Side-chain swaps in a minibinder directed at SpoVG

A lone tyrosine, set in a strand among charged and polar neighbours, marks the site considered here on the bacterial putative septation protein SpoVG. The site also takes in other strand residues, several loops and part of a helix.

The target sequence is: MEVTEVKVFPVQEDRLKAYVTITFDHCFVVRDLKVISGNNGLFVAMPSKKRKDGTYRDMAHPLNNETRQMIESKVLEEYQKEIQKKL

The starting design, a minibinder of 77 residues, is: HKKLILRVVRTLERLAKDPNLETATDAFYGMEYIAIPGSDKDFKKAVMSLLDKLANSKDSYVRDQAYMVIIHVAKNQ

Co-folded model of the target and the binder:
Amino acid sequence: MEVTEVKVFPVQEDRLKAYVTITFDHCFVVRDLKVISGNNGLFVAMPSKKRKDGTYRDMAHPLNNETRQMIESKVLEEYQKEIQKKL
Amino acid sequence: HKKLILRVVRTLERLAKDPNLETATDAFYGMEYIAIPGSDKDFKKAVMSLLDKLANSKDSYVRDQAYMVIIHVAKNQ
């Protein structure tokens, strides 16, 4: 399984830097990933939904760190490219 | 009561570090659930202390997930 497309939509907010859509193997799309500025740099948050009890649940998430790191690396790489276009 | 709290906190910490991210994610969901308003004050305090500890983890997944839970809890205030 590989990421075959990353679309980055930068925003002008403090901690939230971008919304992201990714496509896997040219055939499966996940929307509403986010690039977040944390205390130790940028990271990627999965799309989540706020439940009636006030807690958040991921709508999609990786099952292992190898997949998480692959997704994060691809997203952050594309984010940096997108920011350079806007300079 | 205190013994149960310590047992719950130790279990959540162990599960949050599980290499299976479905298990680890469920542990963070449990922490968030305990930390929202309406929960037992002693459990909430213990879980928030655990989240502060995990937010300083060397493991980027653990650190980033703890950070997101803290933010989500803050938004429910």

Nothing here comes from an experiment: structures and outcomes alike are computed. The binder faces the target with its second and fourth helices. Each mutant carries one swap in the binder and is compared with the best design so far, which at first is the starting design.

Swapping leucine 21 to lysine, in helix 2, is predicted to diminish binding. The leucine lies against target Pro62, Leu63, Asn64, Asn65 and Arg68, and its backbone forms a hydrogen bond with that of Leu63. The lysine mutant cannot be placed reliably, so its contacts are unknown, but a charged tip probably suits this snug position poorly.

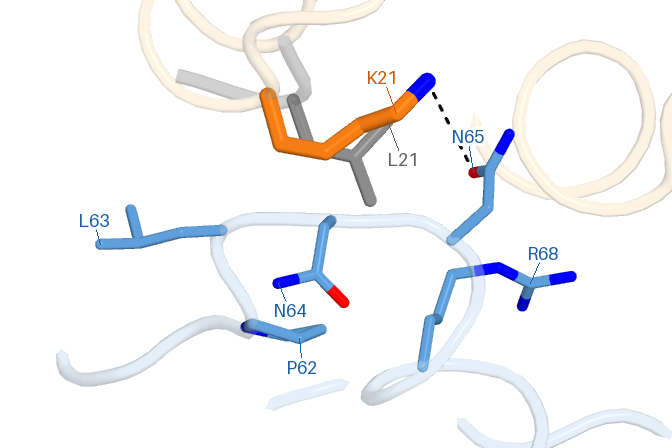
Leucine 21 to lysine, with the old side chain in gray, the new one in orange, and target Pro62, Leu63, Asn64, Asn65 and Arg68 in blue. The close-ups each come from a single predicted structure, whose polar contacts are dashed; the text counts only contacts that most of the models share.

With glutamate 32 changed to valine, also in helix 2, the modelled interaction gets much weaker. The glutamate rests on target Thr55 and hydrogen-bonds to the backbone of Tyr56, the site's tyrosine. No dependable arrangement emerges for the mutant. A valine side chain cannot form that bond and is less suited to a helix, and either shortcoming could contribute.

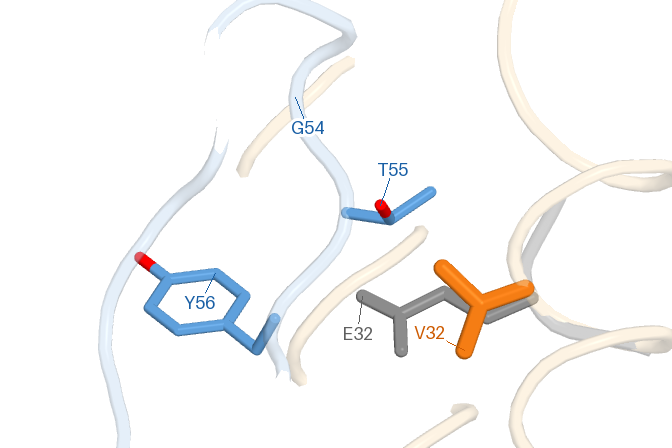
Glutamate 32 to valine, with the mutant laid onto the earlier design's pose beside target Gly54, Thr55 and Tyr56.

Changing histidine 72 to arginine, in helix 4, leaves predicted affinity about the same. Both side chains lie against target Tyr56. The arginine adds a hydrogen bond to target Ser48, while binder Glu22 loses its contact with target His61. The extra bond brings no clear net benefit, and the histidine stays.

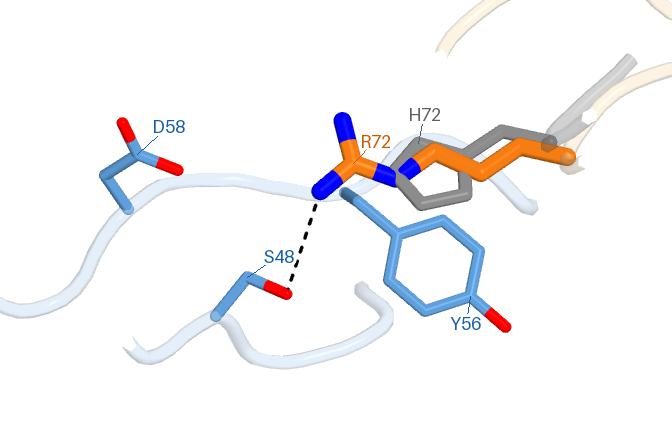
Histidine 72 to arginine, shown with target Ser48, Tyr56 and Asp58.

Predicted affinity decreases when glutamate 32 goes to proline. As with valine, the mutant's position on the target is uncertain. Proline cannot reproduce the glutamate's hydrogen bond to the backbone of target Tyr56, and it tends to disrupt helices. Both results suggest that this bond or the local helix shape matters, though the contacts do not explain why valine costs more.

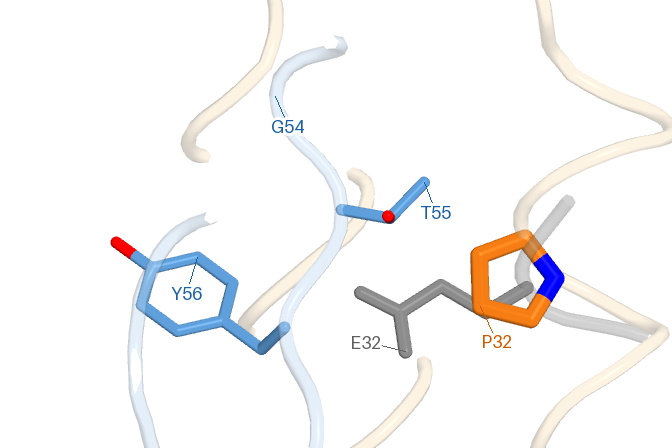
Glutamate 32 to proline, shown with target Gly54, Thr55 and Tyr56.

The swap of proline 19 to glutamine, in the loop before helix 2, makes little difference to predicted binding. The proline only grazes target Leu63 and Asn64, and the glutamine just brushes target Asn65. Binder Tyr33 picks up a contact with target Asp53, but position 19 itself seems peripheral, and the swap is not kept.

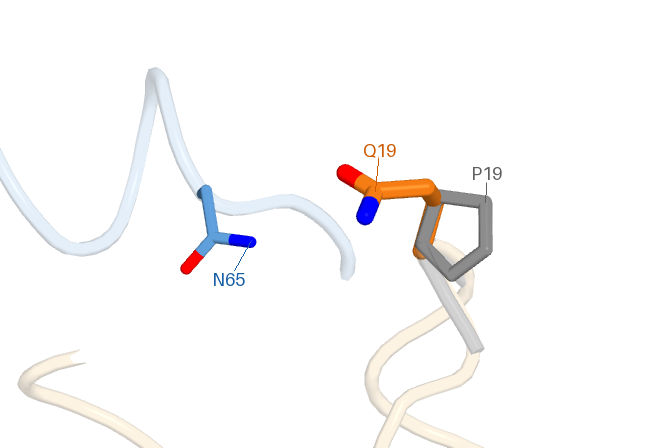
Proline 19 to glutamine, near target Asn65.

For leucine 21 to methionine, predicted affinity is essentially unchanged. Methionine still covers the target stretch from Pro62 to Asn65, though the contact with target Arg68 and the backbone bond to Leu63 drop out. Elsewhere, binder Met68 gains target Ala45 as a neighbour. Set beside the lysine result, this suggests a preference for a sizeable nonpolar side chain. Leucine is retained.

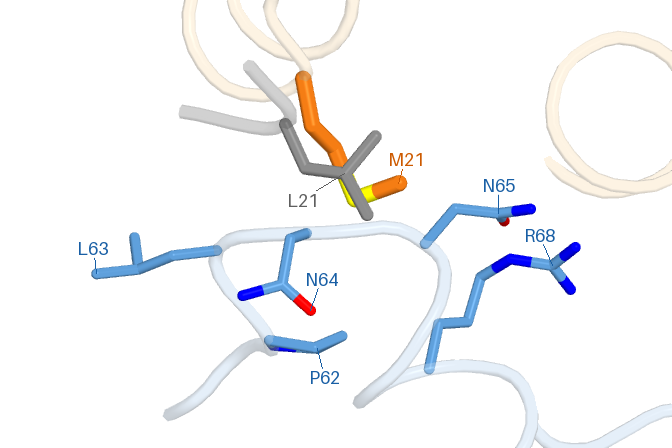
Leucine 21 to methionine, among target Pro62, Leu63, Asn64, Asn65 and Arg68.

Swapping threonine 25 to leucine, in helix 2, is predicted to boost binding. Threonine hardly reaches target His61, whereas leucine settles against it. A histidine ring offers a flat surface to nonpolar groups, and the longer side chain probably closes a gap there. This mutant becomes the best design so far.

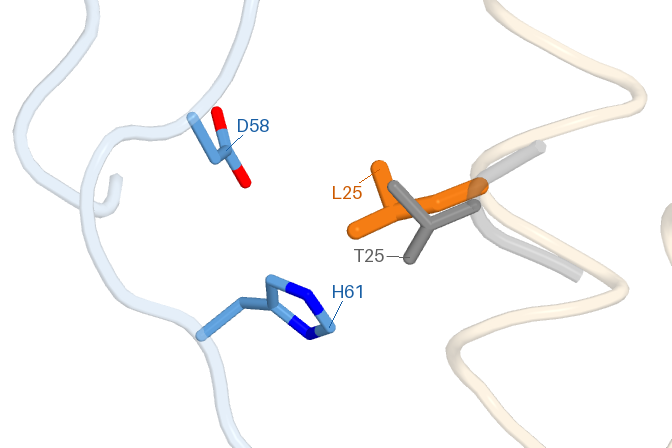
Threonine 25 to leucine, shown with target Asp58 and His61.

With lysine 75 changed to aspartate, in helix 4, the modelled interaction gets stronger. The lysine makes only glancing contact with target Tyr56, while the aspartate hydrogen-bonds to it and forms a salt bridge with target Lys50. Binder Glu32 also comes to rest on Tyr56, and binder Ile71 on target Arg15. Replacing a positive charge with a negative one near a target lysine is the likely source of the gain. Asp75 is carried forward with Leu25.

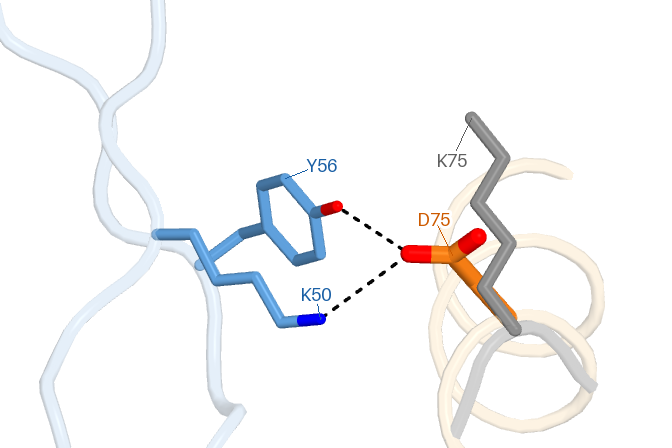
Lysine 75 to aspartate, shown with target Lys50 and Tyr56.

Predicted affinity holds roughly level when methionine 68 goes to isoleucine. In the best design so far, this helix 4 methionine sits on a hydrophobic patch formed by target Ile36, Phe43 and Ala45. Isoleucine keeps Phe43 and Ala45 but not Ile36, and binder Ile71 parts from target Arg15. A shorter nonpolar group apparently covers enough of the patch, but it offers no advantage and is not adopted.

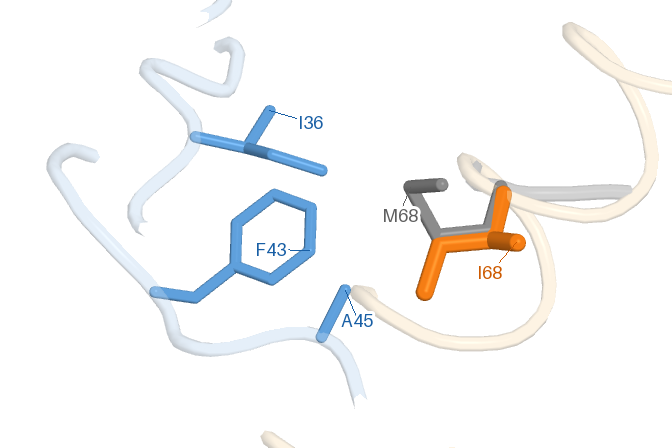
Methionine 68 to isoleucine, beside target Ile36, Phe43 and Ala45.

For methionine 68 to asparagine, predicted affinity is far lower. Asparagine only skims target Ile36, Phe43 and Ala45, and a new contact between binder Tyr67 and target Asn39 does not make up the difference. Since isoleucine is tolerated, the likely problem is that a short, polar amide leaves the hydrophobic patch poorly covered. Methionine remains.

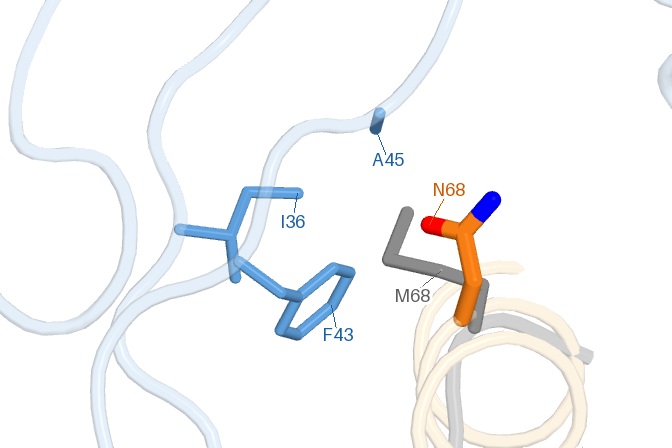
Methionine 68 to asparagine, beside target Ile36, Phe43 and Ala45.

Changing histidine 72 to isoleucine is predicted to diminish binding. Isoleucine still touches target Tyr56, but binder Asp75 loses both its salt bridge to target Lys50 and its hydrogen bond to Tyr56, and binder Glu32 no longer leans on that tyrosine. New contacts of binder Tyr33 with target Asp53, and of binder Ile36 with target Gly54 and Thr55, do not compensate. A branched, nonpolar side chain may unsettle the surrounding polar interactions in a way that histidine does not. Arginine, also polar, is tolerated here, although that comparison lacks Asp75.

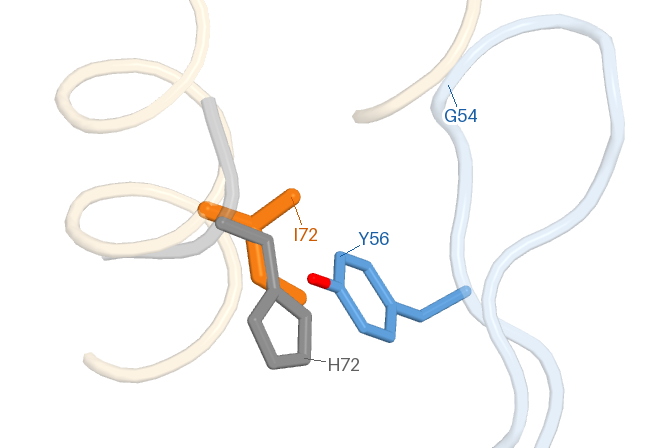
Histidine 72 to isoleucine, shown with target Gly54 and Tyr56.

Shortening isoleucine 71 to valine, in helix 4, scarcely alters the modelled interaction. Either residue reaches target Arg15, so the extra carbon seems dispensable. Binder Tyr67 gains contacts with target Arg15 and Asn39, while binder Glu32 stops resting on target Tyr56. The best design so far keeps its isoleucine.

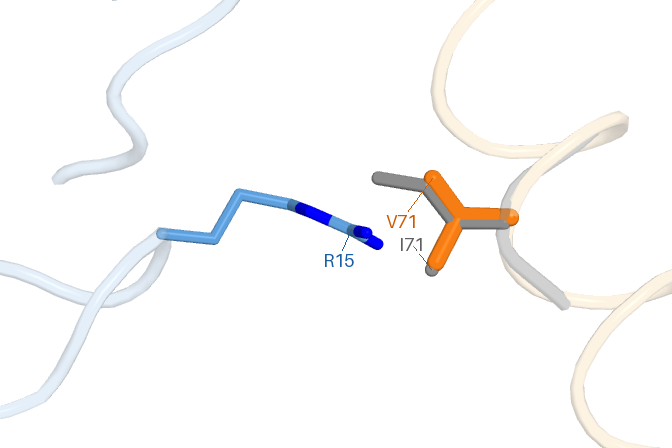
Isoleucine 71 to valine, next to target Arg15.

The swap of tyrosine 33 to leucine, in helix 2, is predicted to be about neutral for binding. Leucine takes over the tyrosine's contact with target Thr55, and binder Tyr67 adds one with target Asn39. Neither the ring nor the hydroxyl at position 33 appears essential, but the swap is not carried forward.

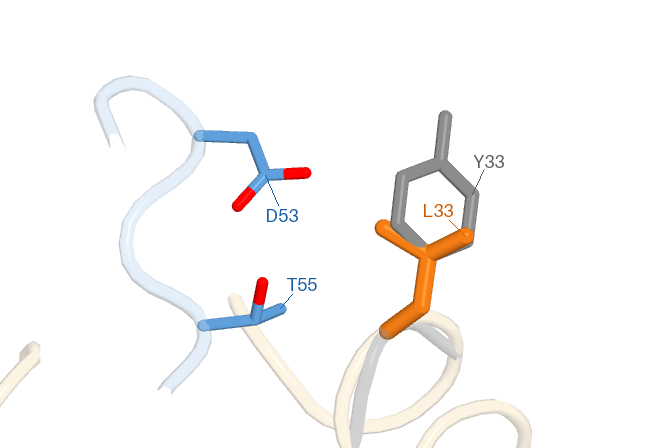
Tyrosine 33 to leucine, shown with target Asp53 and Thr55.

Predicted affinity increases greatly when proline 37 goes to valine, in helix 2. The proline has no consistent contact with the target, whereas valine lies against target Asp53. The neighbouring binder Ile36 now meets target Gly54 and Thr55, and binder Tyr67 meets target Arg15. A nonpolar contact with an aspartate seems too modest to explain so large a change. More plausibly, removing proline restores a backbone hydrogen-bond donor and lets this part of the helix fit the target more closely. Val37 joins Leu25 and Asp75 in the best design so far.

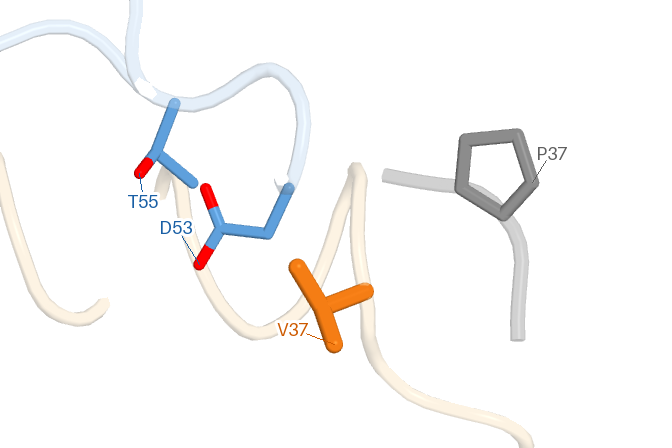
Proline 37 to valine, with the old binder laid onto the new pose beside target Asp53 and Thr55.

With serine 60 changed to glutamate, in helix 4, predicted affinity stays much as it is. The serine's hydrogen bond to target Arg68 gives way to a salt bridge, but the new carboxylate also lies close to target Glu72, and binder Leu21 loses touch with target Asn65. Attraction and repulsion may roughly cancel, and serine is kept.

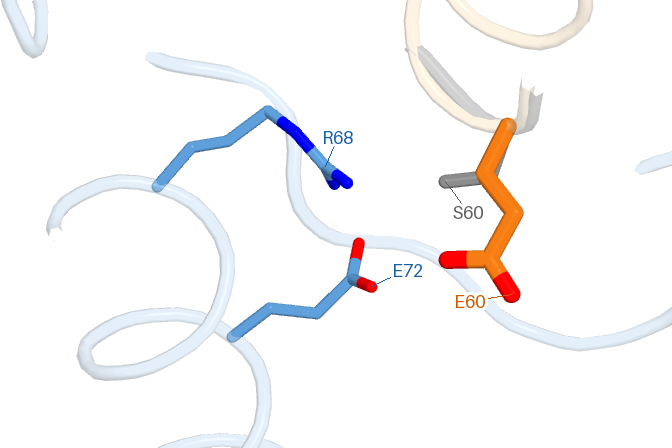
Serine 60 to glutamate, shown with target Arg68 and Glu72.

Swapping glutamate 22 to asparagine, in helix 2, has no clear effect on predicted binding. Glutamate lies against target His61, while asparagine hydrogen-bonds to it, and binder Tyr67 loses its contact with target Arg15. This looks like an even trade, and the glutamate stays.

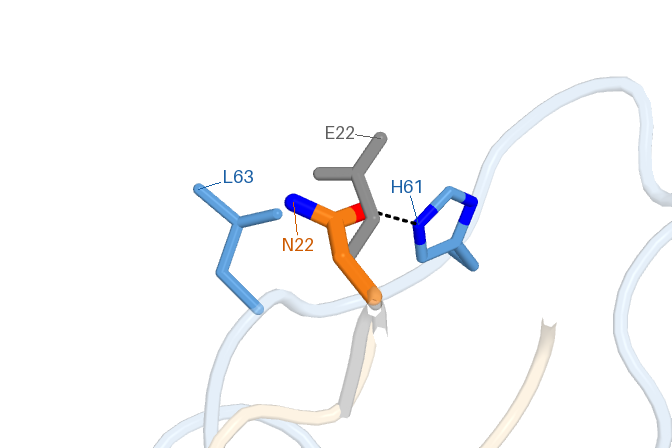
Glutamate 22 to asparagine, shown with target His61 and Leu63.

The modelled interaction is about as strong after the swap of asparagine 20 to methionine, in the loop before helix 2. Asparagine just brushes target Leu63, and methionine finds no lasting partner. Binder Leu21 loses its backbone bond to Leu63, and binder Leu25 its contact with target Asp58, apparently at little cost. The swap is set aside.

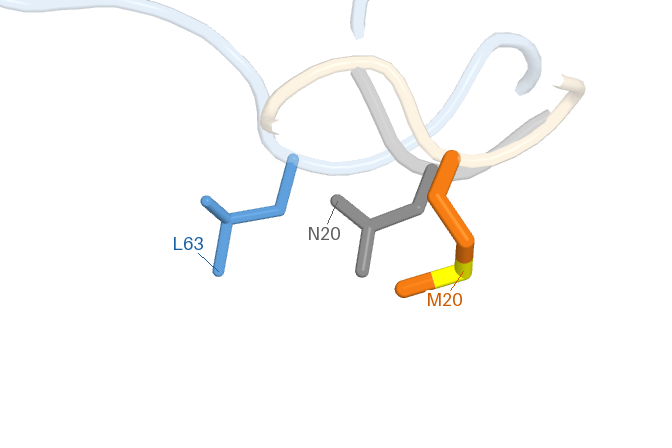
Asparagine 20 to methionine, near target Leu63.

Changing valine 8 to isoleucine, in helix 1, leaves predicted affinity about level. Neither side chain makes a persistent contact with the target, which fits a conservative swap away from the interface. Valine is retained.

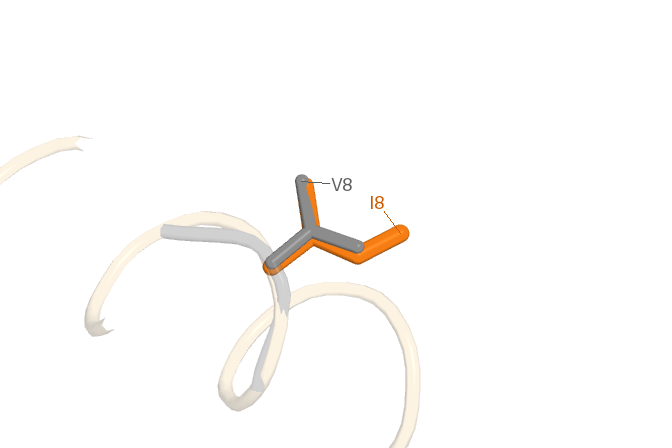
Valine 8 to isoleucine, with no target residue close enough to be drawn.

The best design overall combines threonine 25 to leucine, lysine 75 to aspartate and proline 37 to valine. Its predicted affinity is far higher than that of the starting design, and its interface is modelled with confidence.

Its sequence is: HKKLILRVVRTLERLAKDPNLETALDAFYGMEYIAIVGSDKDFKKAVMSLLDKLANSKDSYVRDQAYMVIIHVADNQ

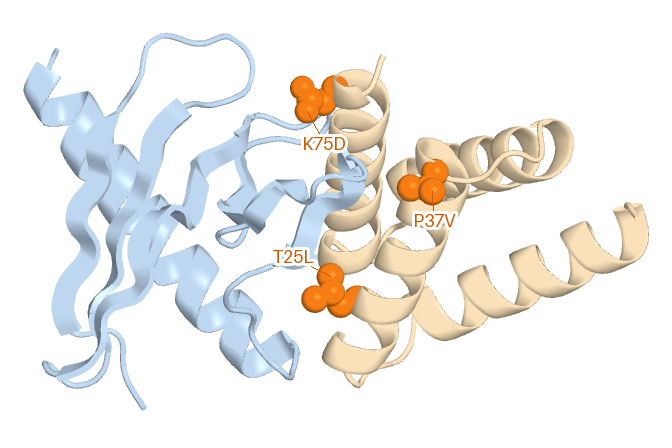
The whole final complex, with the target in pale blue, the binder in pale orange and the side chains that differ from the start as orange spheres.

The predictions favor a binder that combines nonpolar packing with a few well-placed polar groups. On helix 2, they favor leucine or methionine at position 21 against target Pro62 to Asn65, and leucine at 25 against target His61. Glutamate is preferred at 32, where it bonds to the backbone of target Tyr56, and valine does much better than proline at 37, where the helix runs past target Asp53 to Thr55. On helix 4, they favor methionine or isoleucine at 68 over the patch around target Phe43, histidine at 72 against Tyr56, and aspartate at 75 to pair with target Lys50. Binder Tyr29, Ile36, Tyr61, Arg63, Asp64, Tyr67 and Asn76 also line the interface, but no mutant tests their preferences.

The predictions disfavor lysine at binder position 21, valine or proline at 32, a short polar side chain such as asparagine at 68, and isoleucine at 72. The swaps at binder positions 8, 19, 20, 22, 33, 60 and 71 make little difference, and the one at 60 suggests that a new salt bridge adds little to predicted affinity when a like charge on the target sits nearby.